User: The target is an ORF6C domain-containing protein.

Target sequence: MTHEVVTIQPNELTQEDILIQVLQTQKELKQNQEVLAGDVDYLKNEQPVNPSICLELENLRKVKVIKALGGKDSQAYKDRSFAGKVFRQAAKDFKEFFRIPRYDLLKKKDEEKAFTYWDSWEPSHNTKMEIKELNKVKPA

Starting minibinder: SMYVEEIKEVLEDLSEVLAFVELAEHYIGQIKSLARKLGISDERIEEMIRELRDVVKLYNKTGDLREARRLLKEIYEKYVLN

Computed backbone of the complex, before any changes:
Amino acid sequence: MTHEVVTIQPNELTQEDILIQVLQTQKELKQNQEVLAGDVDYLKNEQPVNPSICLELENLRKVKVIKALGGKDSQAYKDRSFAGKVFRQAAKDFKEFFRIPRYDLLKKKDEEKAFTYWDSWEPSHNTKMEIKELNKVKPA
Amino acid sequence: SMYVEEIKEVLEDLSEVLAFVELAEHYIGQIKSLARKLGISDERIEEMIRELRDVVKLYNKTGDLREARRLLKEIYEKYVLN
């Protein structure tokens, strides 16, 4: 078996070019993966909350409005037309704060803020005065 | 007639309180009264009320407001406009 001196062939220049292409491709793939991950996060956060979250938020509205009316035994609560007005006012305030035409269009990115929103929500000053006046009347 | 417009308004009010069954029943009662004034037969009114209650139940099971509002619109078209 004869040993030949290995000459540098054009393959070495081609092999170096292939290595550069592989490294550049890997860099591009990493950059594309980062962009896709960002786009996926953006799309997820722009999606509406799931329906179970909407029901939880409506239960928070219910608790807050009932408390503001003076509880389930209050005259303001027993006045169904008035109570309905306050429930709808709370829904309107929520929709206006989040700038949505329906509460089920709340974006996932706003979910935590929506839960916190109800902590500080209260009816208007005029509505509070109406509640107070209604609750002065005792059942016979 | 003005009763048709009043029913439409009460259906919108109902759509804002579907998660609160006692209040939803109050608005359903208003729709029943208005439908009677509109001259809808007692048989059709009972059918309409049953369908309205089914929408309330479906909403409280699923949380799907879009579907609930679509069904309320269908009930309005079926019983009030036709």
């Amino acid at each position: 078996m004869t040993h030949e001196v290995v000459t540098i062939q054009p393959n070495e220049l081609t092999q170096e070019d292939i290595l550069i292409q592989v490294l550049q491709t890997q860099k591009e793939l990493k950059q594309n993966q980062e962009v896709l991950a960002g786009d996926v996060d953006y799309l997820k956060n722009e999606q509406p909350v799931n329906p179970s979250i909407c029901l939880e938020l409506e239960n928070l509205r219910k608790v807050k409005v009932i408390k503001a009316l003076g509880g389930k035994d209050s005259q303001a609560y027993k006045d169904r037309s008035f109570a309905g007005k306050v429930f709808r006012q709370a829904a309107k305030d929520f929709k206006e704060f989040f700038r949505i035409p329906r509460y089920d269009l709340l974006k996932k990115k706003d979910e935590e803020k929506a839960f916190t929103y109800w902590d500080s929500w209260e009816p208007s000053h005029n509505t509070k005065m109406e509640i107070k006046e209604l609750n002065k009347v005792k059942p016979a | 007639s003005m009763y048709v417009e009043e029913i439409k308004e009460v259906l919108e009010d109902l759509s804002e309180v579907l998660a609160f069954v006692e209040l939803a029943e109050h608005y359903i009662g208003q729709i029943k009264s208005l439908a009677r004034k509109l001259g809808i037969s007692d048989e059709r009114i009972e059918e309409m009320i049953r369908e309205l209650r089914d929408v309330v139940k479906l909403y409280n099971k699923t949380g799907d407001l879009r579907e609930a509002r679509r069904l309320l619109k269908e009930i309005y078209e079926k019983y009030v406009l036709n």

All structures and binding outcomes here are predictions, with no experiment behind them.

How does the binder fare with F20Y+T62W?

Expert: It underperforms badly in silico. Binder F20 originally rests against target K62 and F87, while T62 grazes target P51 and L55. Both mutations add bulk, but the variant cannot be placed reliably on the target, so the cause is unclear.

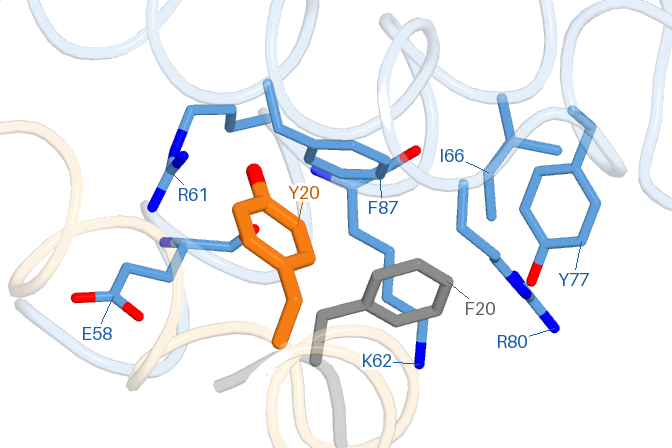
F20Y overlaid on the earlier pose, with the old side chain gray, the new one orange, and target residues including K62 and F87 blue. These views use one predicted model apiece and draw its polar contacts as dashes; the description keeps to bonds found in a majority of the models.

User: What about Y59H+G63V?

Expert: This pair is computed to be strongly unfavorable. Binder Y59, in helix 3, lies against target L55 and hydrogen-bonds to E58, with the binder's loop residue G63 nearby. No dependable pose emerges. Histidine may fall short of E58, or valine may strain the loop.

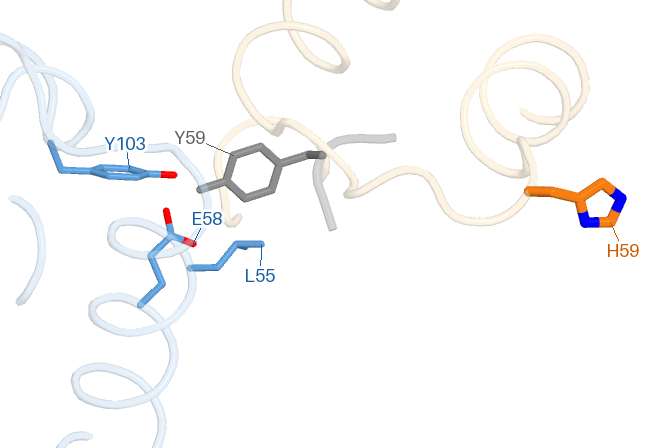
Y59H overlaid on the earlier pose, beside target L55, E58 and Y103.

User: And V17M+G63I?

Expert: It is predicted to bind far worse. Both binder loop residues start with only glancing contacts, V17 to target F87 and R88, and G63 to target P51 and L55. Enlarging them leaves no credible pose, so light contact need not mean spare room.

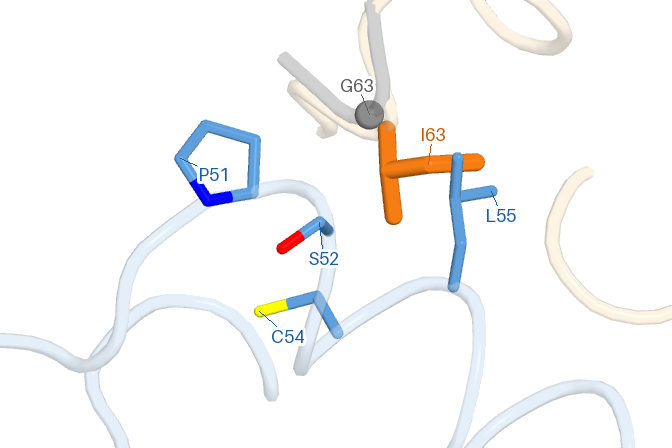
G63I overlaid on the earlier pose, near target P51, C54 and L55.

User: What does L23F+R66K do?

Expert: It is predicted to diminish binding, so the starting sequence remains the working design. In binder helix 2, L23 meets target G84 and F87. Phenylalanine keeps F87 but trades G84 for Y77, R80 and A83, perhaps fitting less snugly. Binder K66 sheds arginine's closeness to the like-charged target R102 and just brushes D104.

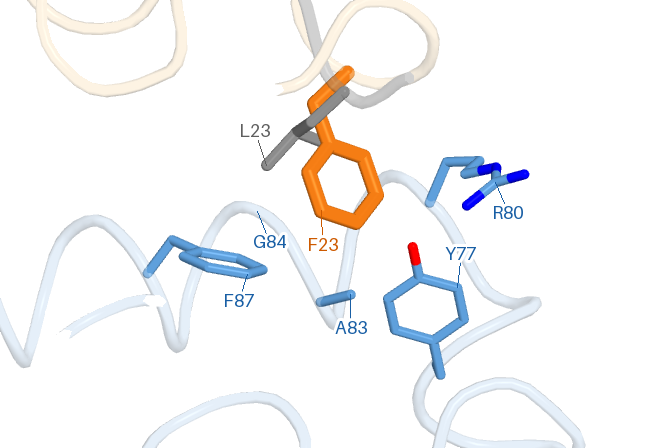
L23F among target Y77, R80, A83, G84 and F87.

User: How about L23V?

Expert: It outperforms the start by a wide margin in silico and becomes the working design. Valine sits against target A83 and G84, while binder V17 gains contact with target R88, and binder E22 with target R80. A shorter side chain probably lets helix 2 settle closer to this patch of small residues.

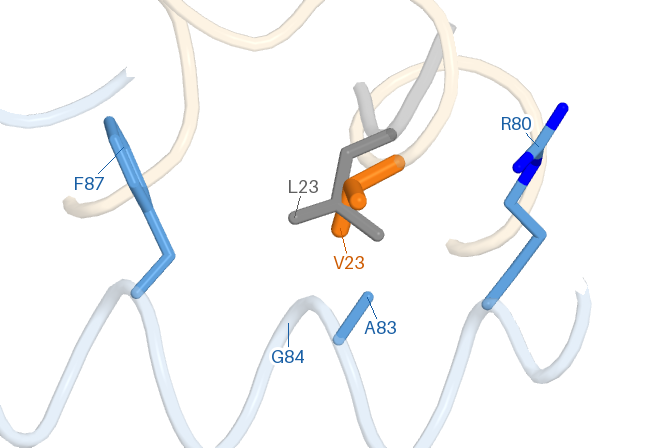
L23V with target R80, A83, G84 and F87.

User: What happens with F20D+R66K?

Expert: The pair is predicted to boost binding, and both mutations are kept. In the binder's loop, D20 gives up phenylalanine's contact with target I66, retains K62, Y77 and F87, and adds a hydrogen bond to Y77. Binder K66 makes a backbone hydrogen bond with target D104, binder E22 gains a salt bridge to target R80, and binder V23 exchanges target A83 for F87. Aspartate plausibly suits these basic surroundings, though neither mutation is tested alone.

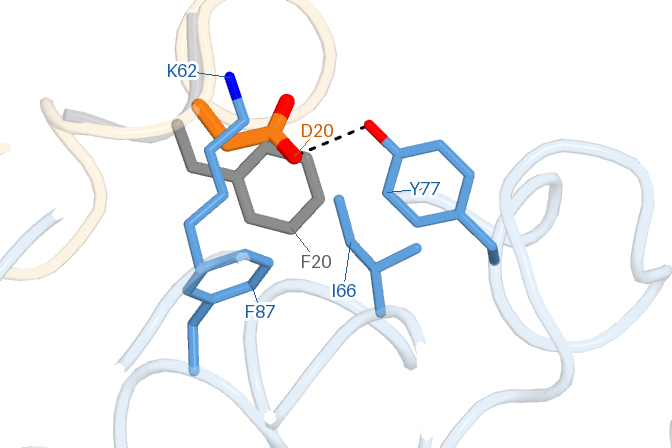
F20D with target K62, I66, Y77 and F87.

User: And A19Y+N60K?

Expert: This variant is predicted to bind much worse than the working design. Binder A19 touches target E58; tyrosine hydrogen-bonds to it and reaches L55, but in a different binding pose. Binder K60 loses asparagine's faint contact with target L55. The ring may be too large for the earlier arrangement.

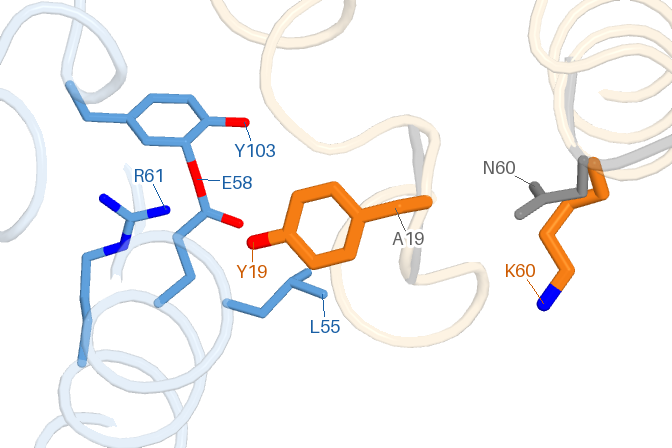
A19Y+N60K near target L55 and E58, with the old binder overlaid on the new pose.

User: How does E16Q+V23L compare?

Expert: It is computed to be highly unfavorable. Binder E16, in helix 1, has a salt bridge to target K95, a backbone hydrogen bond with R61 and contact with R88. Glutamine removes the charge, leucine reverses the earlier gain at binder position 23, and no reliable pose remains. Both could contribute.

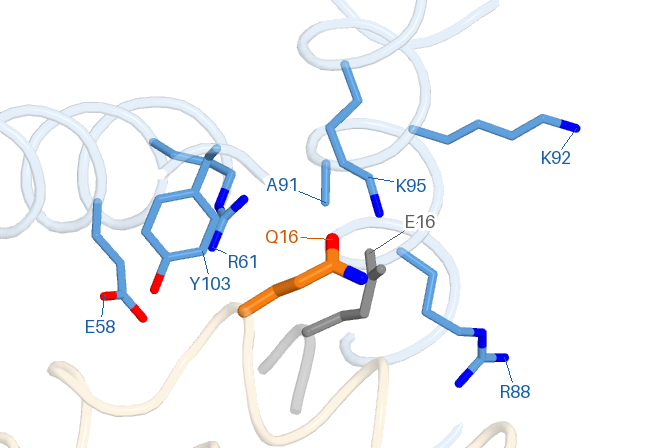
E16Q with target R61, R88 and K95.

User: What about V17M alone?

Expert: It sharply underperforms in silico. Binder V17 only skims target G84, F87 and R88, yet methionine is enough to leave the complex without a convincing pose. The longer side chain probably lacks room.

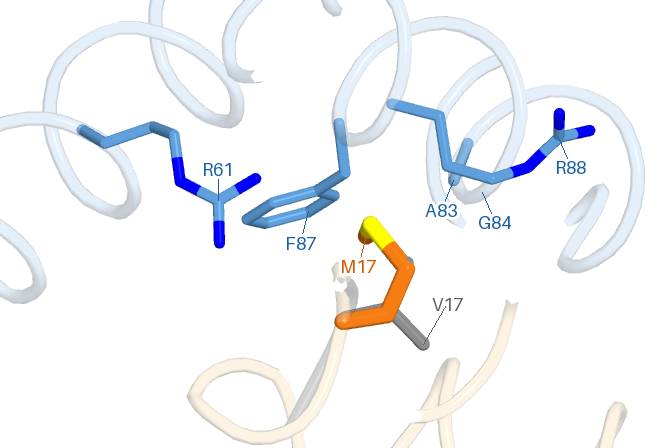
V17M overlaid on the earlier pose, near target G84, F87 and R88.

User: And A19E?

Expert: That is predicted to diminish binding greatly. Where alanine rested against target E58, glutamate brings two negative charges together, and the pose changes. Repulsion is a likely contributor.

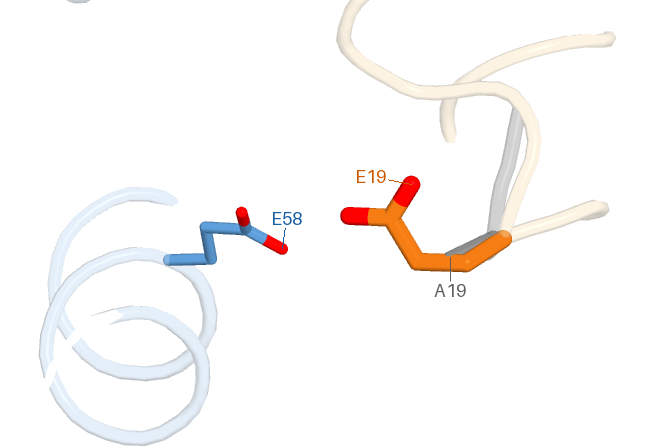
A19E beside target E58, with the old binder overlaid on the new pose.

User: What does A19S do?

Expert: It too is computed to be very unfavorable. The binder shifts, and serine only grazes target L55 and E58. Since serine is small and neutral, size and charge cannot be the whole story; this position seems to prefer a nonpolar side chain.

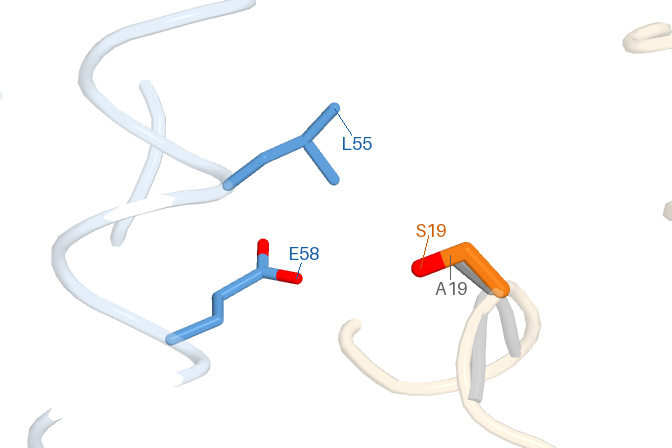
A19S near target L55 and E58, with the old binder overlaid on the new pose.

User: How does D20V+G63V fare?

Expert: It is predicted to bind worse. Binder V20 keeps target F87 but loses K62 and the hydrogen bond to Y77. Binder V63 gains firmer contact with target C54 and L55, yet the binder's E22 loses its salt bridge to target R80, and its Y59 no longer lies against target E58. The added nonpolar contact apparently cannot repay those losses.

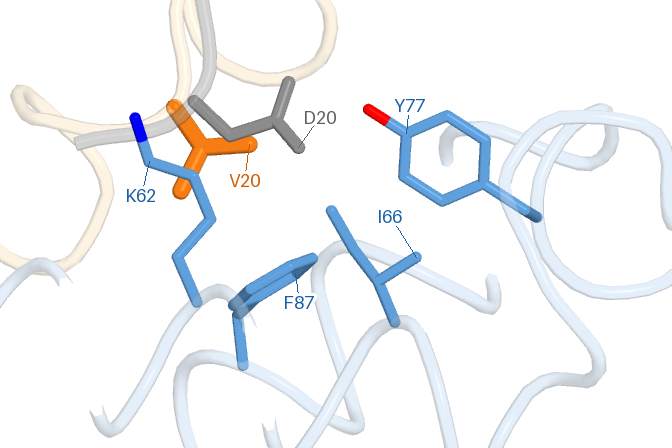
D20V with target K62, Y77 and F87.

User: What about V23E+H26M?

Expert: This variant underperforms in silico. In an altered pose, binder E23 still touches target F87 and forms a salt bridge with R61, but also approaches the negative E58. Binder M26 leaves histidine's partners, target R80 and S81, for Y77, A83 and F87. Placing a charge at a nonpolar contact may drive the rearrangement.

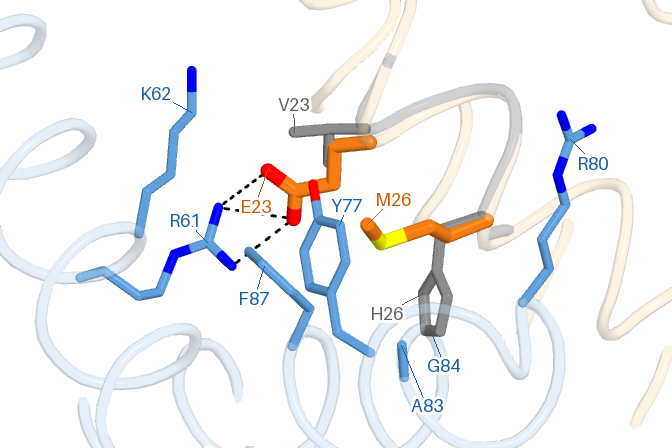
V23E+H26M near target R61, Y77, R80 and F87, with the old binder overlaid on the new pose.

User: And E16K+D20P?

Expert: Predicted binding is far worse. Binder K16 puts a positive charge where glutamate paired with target K95, and binder P20 cannot supply aspartate's hydrogen bond to target Y77. Either could matter, but the variant has no trustworthy pose to inspect.

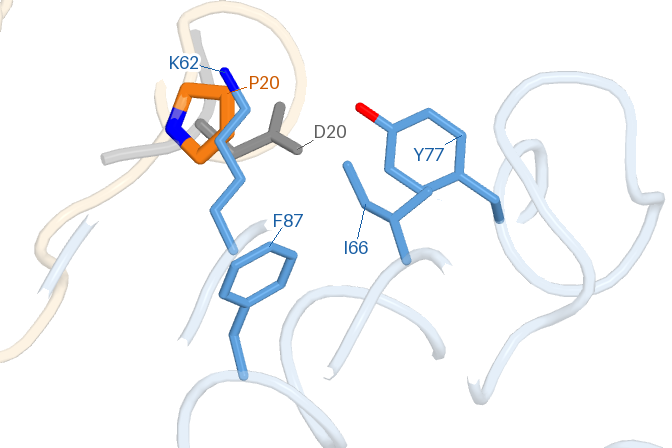
D20P overlaid on the earlier pose, near target K62, Y77 and F87.

User: What happens with H26Q+G63F?

Expert: The combination is computed to be strongly unfavorable. Binder Q26 preserves histidine's contacts with target R80 and S81. Binder F63 leans on target L55, while binder Y59 loses its packing against target E58. These modest changes do not readily explain so large a drop.

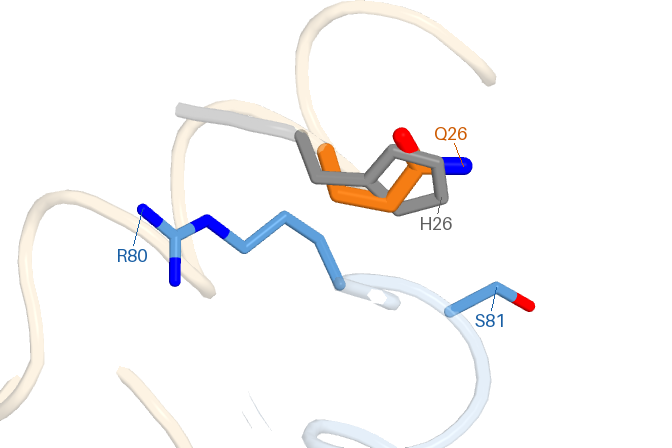
H26Q with target R80 and S81.

User: How about D64V+R69P?

Expert: It is predicted to diminish binding. Binder D64 lightly touches target P51, and binder R69 lies against target R102 despite their like charges. Neither replacement holds a steady contact, and binder K66 loses its backbone hydrogen bond with target D104. Proline may distort the binder's helix 4.

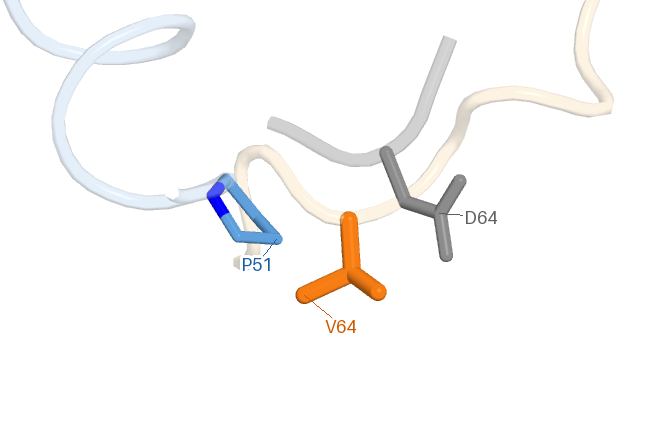
D64V beside target P51.

User: What does A19V+V21P do?

Expert: It outperforms the working design in silico and replaces it. Whereas alanine reached only target E58, binder V19 also meets N59, K62 and F87, consistent with a compact nonpolar group fitting here. Binder P21 brushes target K62, where valine had no steady contact, and may stiffen the start of helix 2. Binder D64 settles against target P51, although binder K66 loses its hydrogen bond with target D104. The credit cannot be divided between the two mutations.

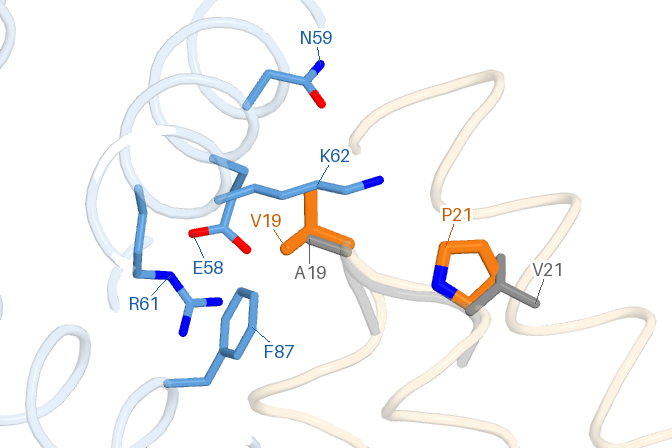
A19V+V21P with target E58, N59, K62 and F87.

User: And V19K+V23E?

Expert: This pair is predicted to bind much worse. Binder K19 forms a salt bridge with target E58, and binder E23 with target R61, but the pose changes and position 19 loses target N59, K62 and F87. The charge pairs seem a poor substitute for the fit of the two valines.

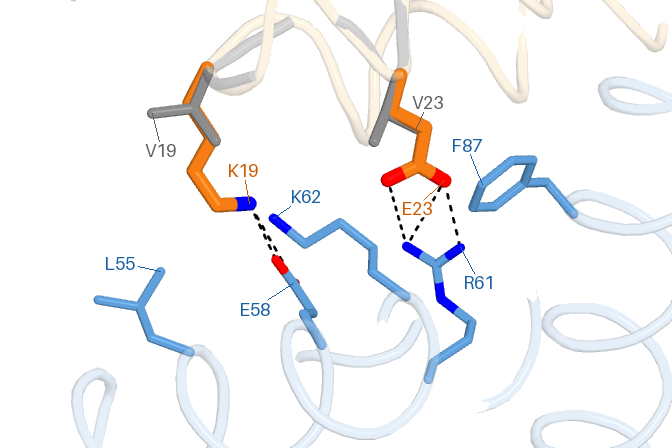
V19K+V23E near target E58, R61, K62 and F87, with the old binder overlaid on the new pose.

User: How does N60V+G63L compare?

Expert: It underperforms heavily in silico. Binder V60 loses asparagine's light touch on target L55, which binder L63 now presses against. Meanwhile binder V19 loses target N59, and binder D64 loses target P51. Bulk in place of glycine may push neighboring contacts apart, though no variant changes G63 alone.

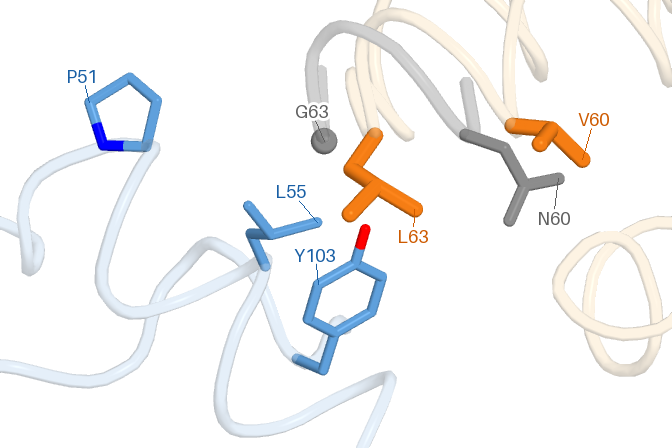
N60V+G63L with target P51, L55 and Y103.

User: Which design is best overall, and what does this target want from a binder?

Expert: The best carries A19V+F20D+V21P+L23V+R66K and is predicted to bind far better than the start, with a confidently modelled interface.

Its sequence: SMYVEEIKEVLEDLSEVLVDPEVAEHYIGQIKSLARKLGISDERIEEMIRELRDVVKLYNKTGDLKEARRLLKEIYEKYVLN

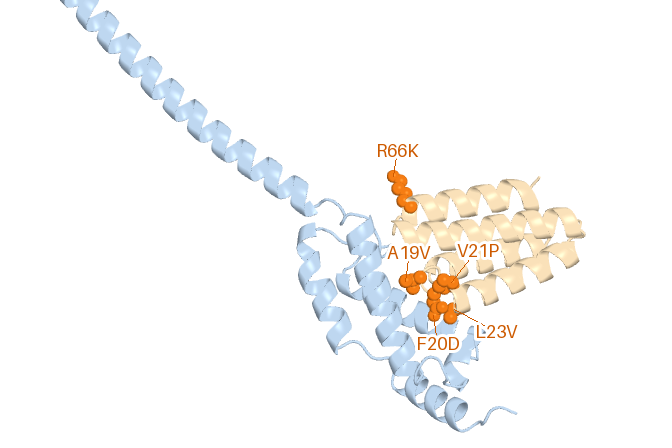
The whole final complex, with the target pale blue, the binder pale orange, and side chains that differ from the start as orange spheres.

The predictions favor compact nonpolar side chains around target F87, supplied by binder V17, V19 and V23. Shortening leucine to valine at binder position 23 is the one gain traced to a single mutation.

Around that center, they favor acidic binder residues facing a largely basic surface. D13, E16 and E22 form salt bridges with target R88, K95 and R80, respectively, and binder D20 hydrogen-bonds to target Y77. Binder Y27 and Y59 add hydrogen bonds to target R88 and E58, while binder H26 covers target R80 and S81, and binder L65 covers target Y103 and D104. Several of these roles rest on the modelled structure alone.

The predictions argue against methionine at binder position 17 and polar or charged residues at 19. Paired mutations also suggest avoiding large or charged residues at 23, keeping the acids at 16 and 20, and leaving glycine at 63. A new hydrogen bond or salt bridge is best judged by what it displaces, since every variant that settles into a different pose is predicted to bind worse.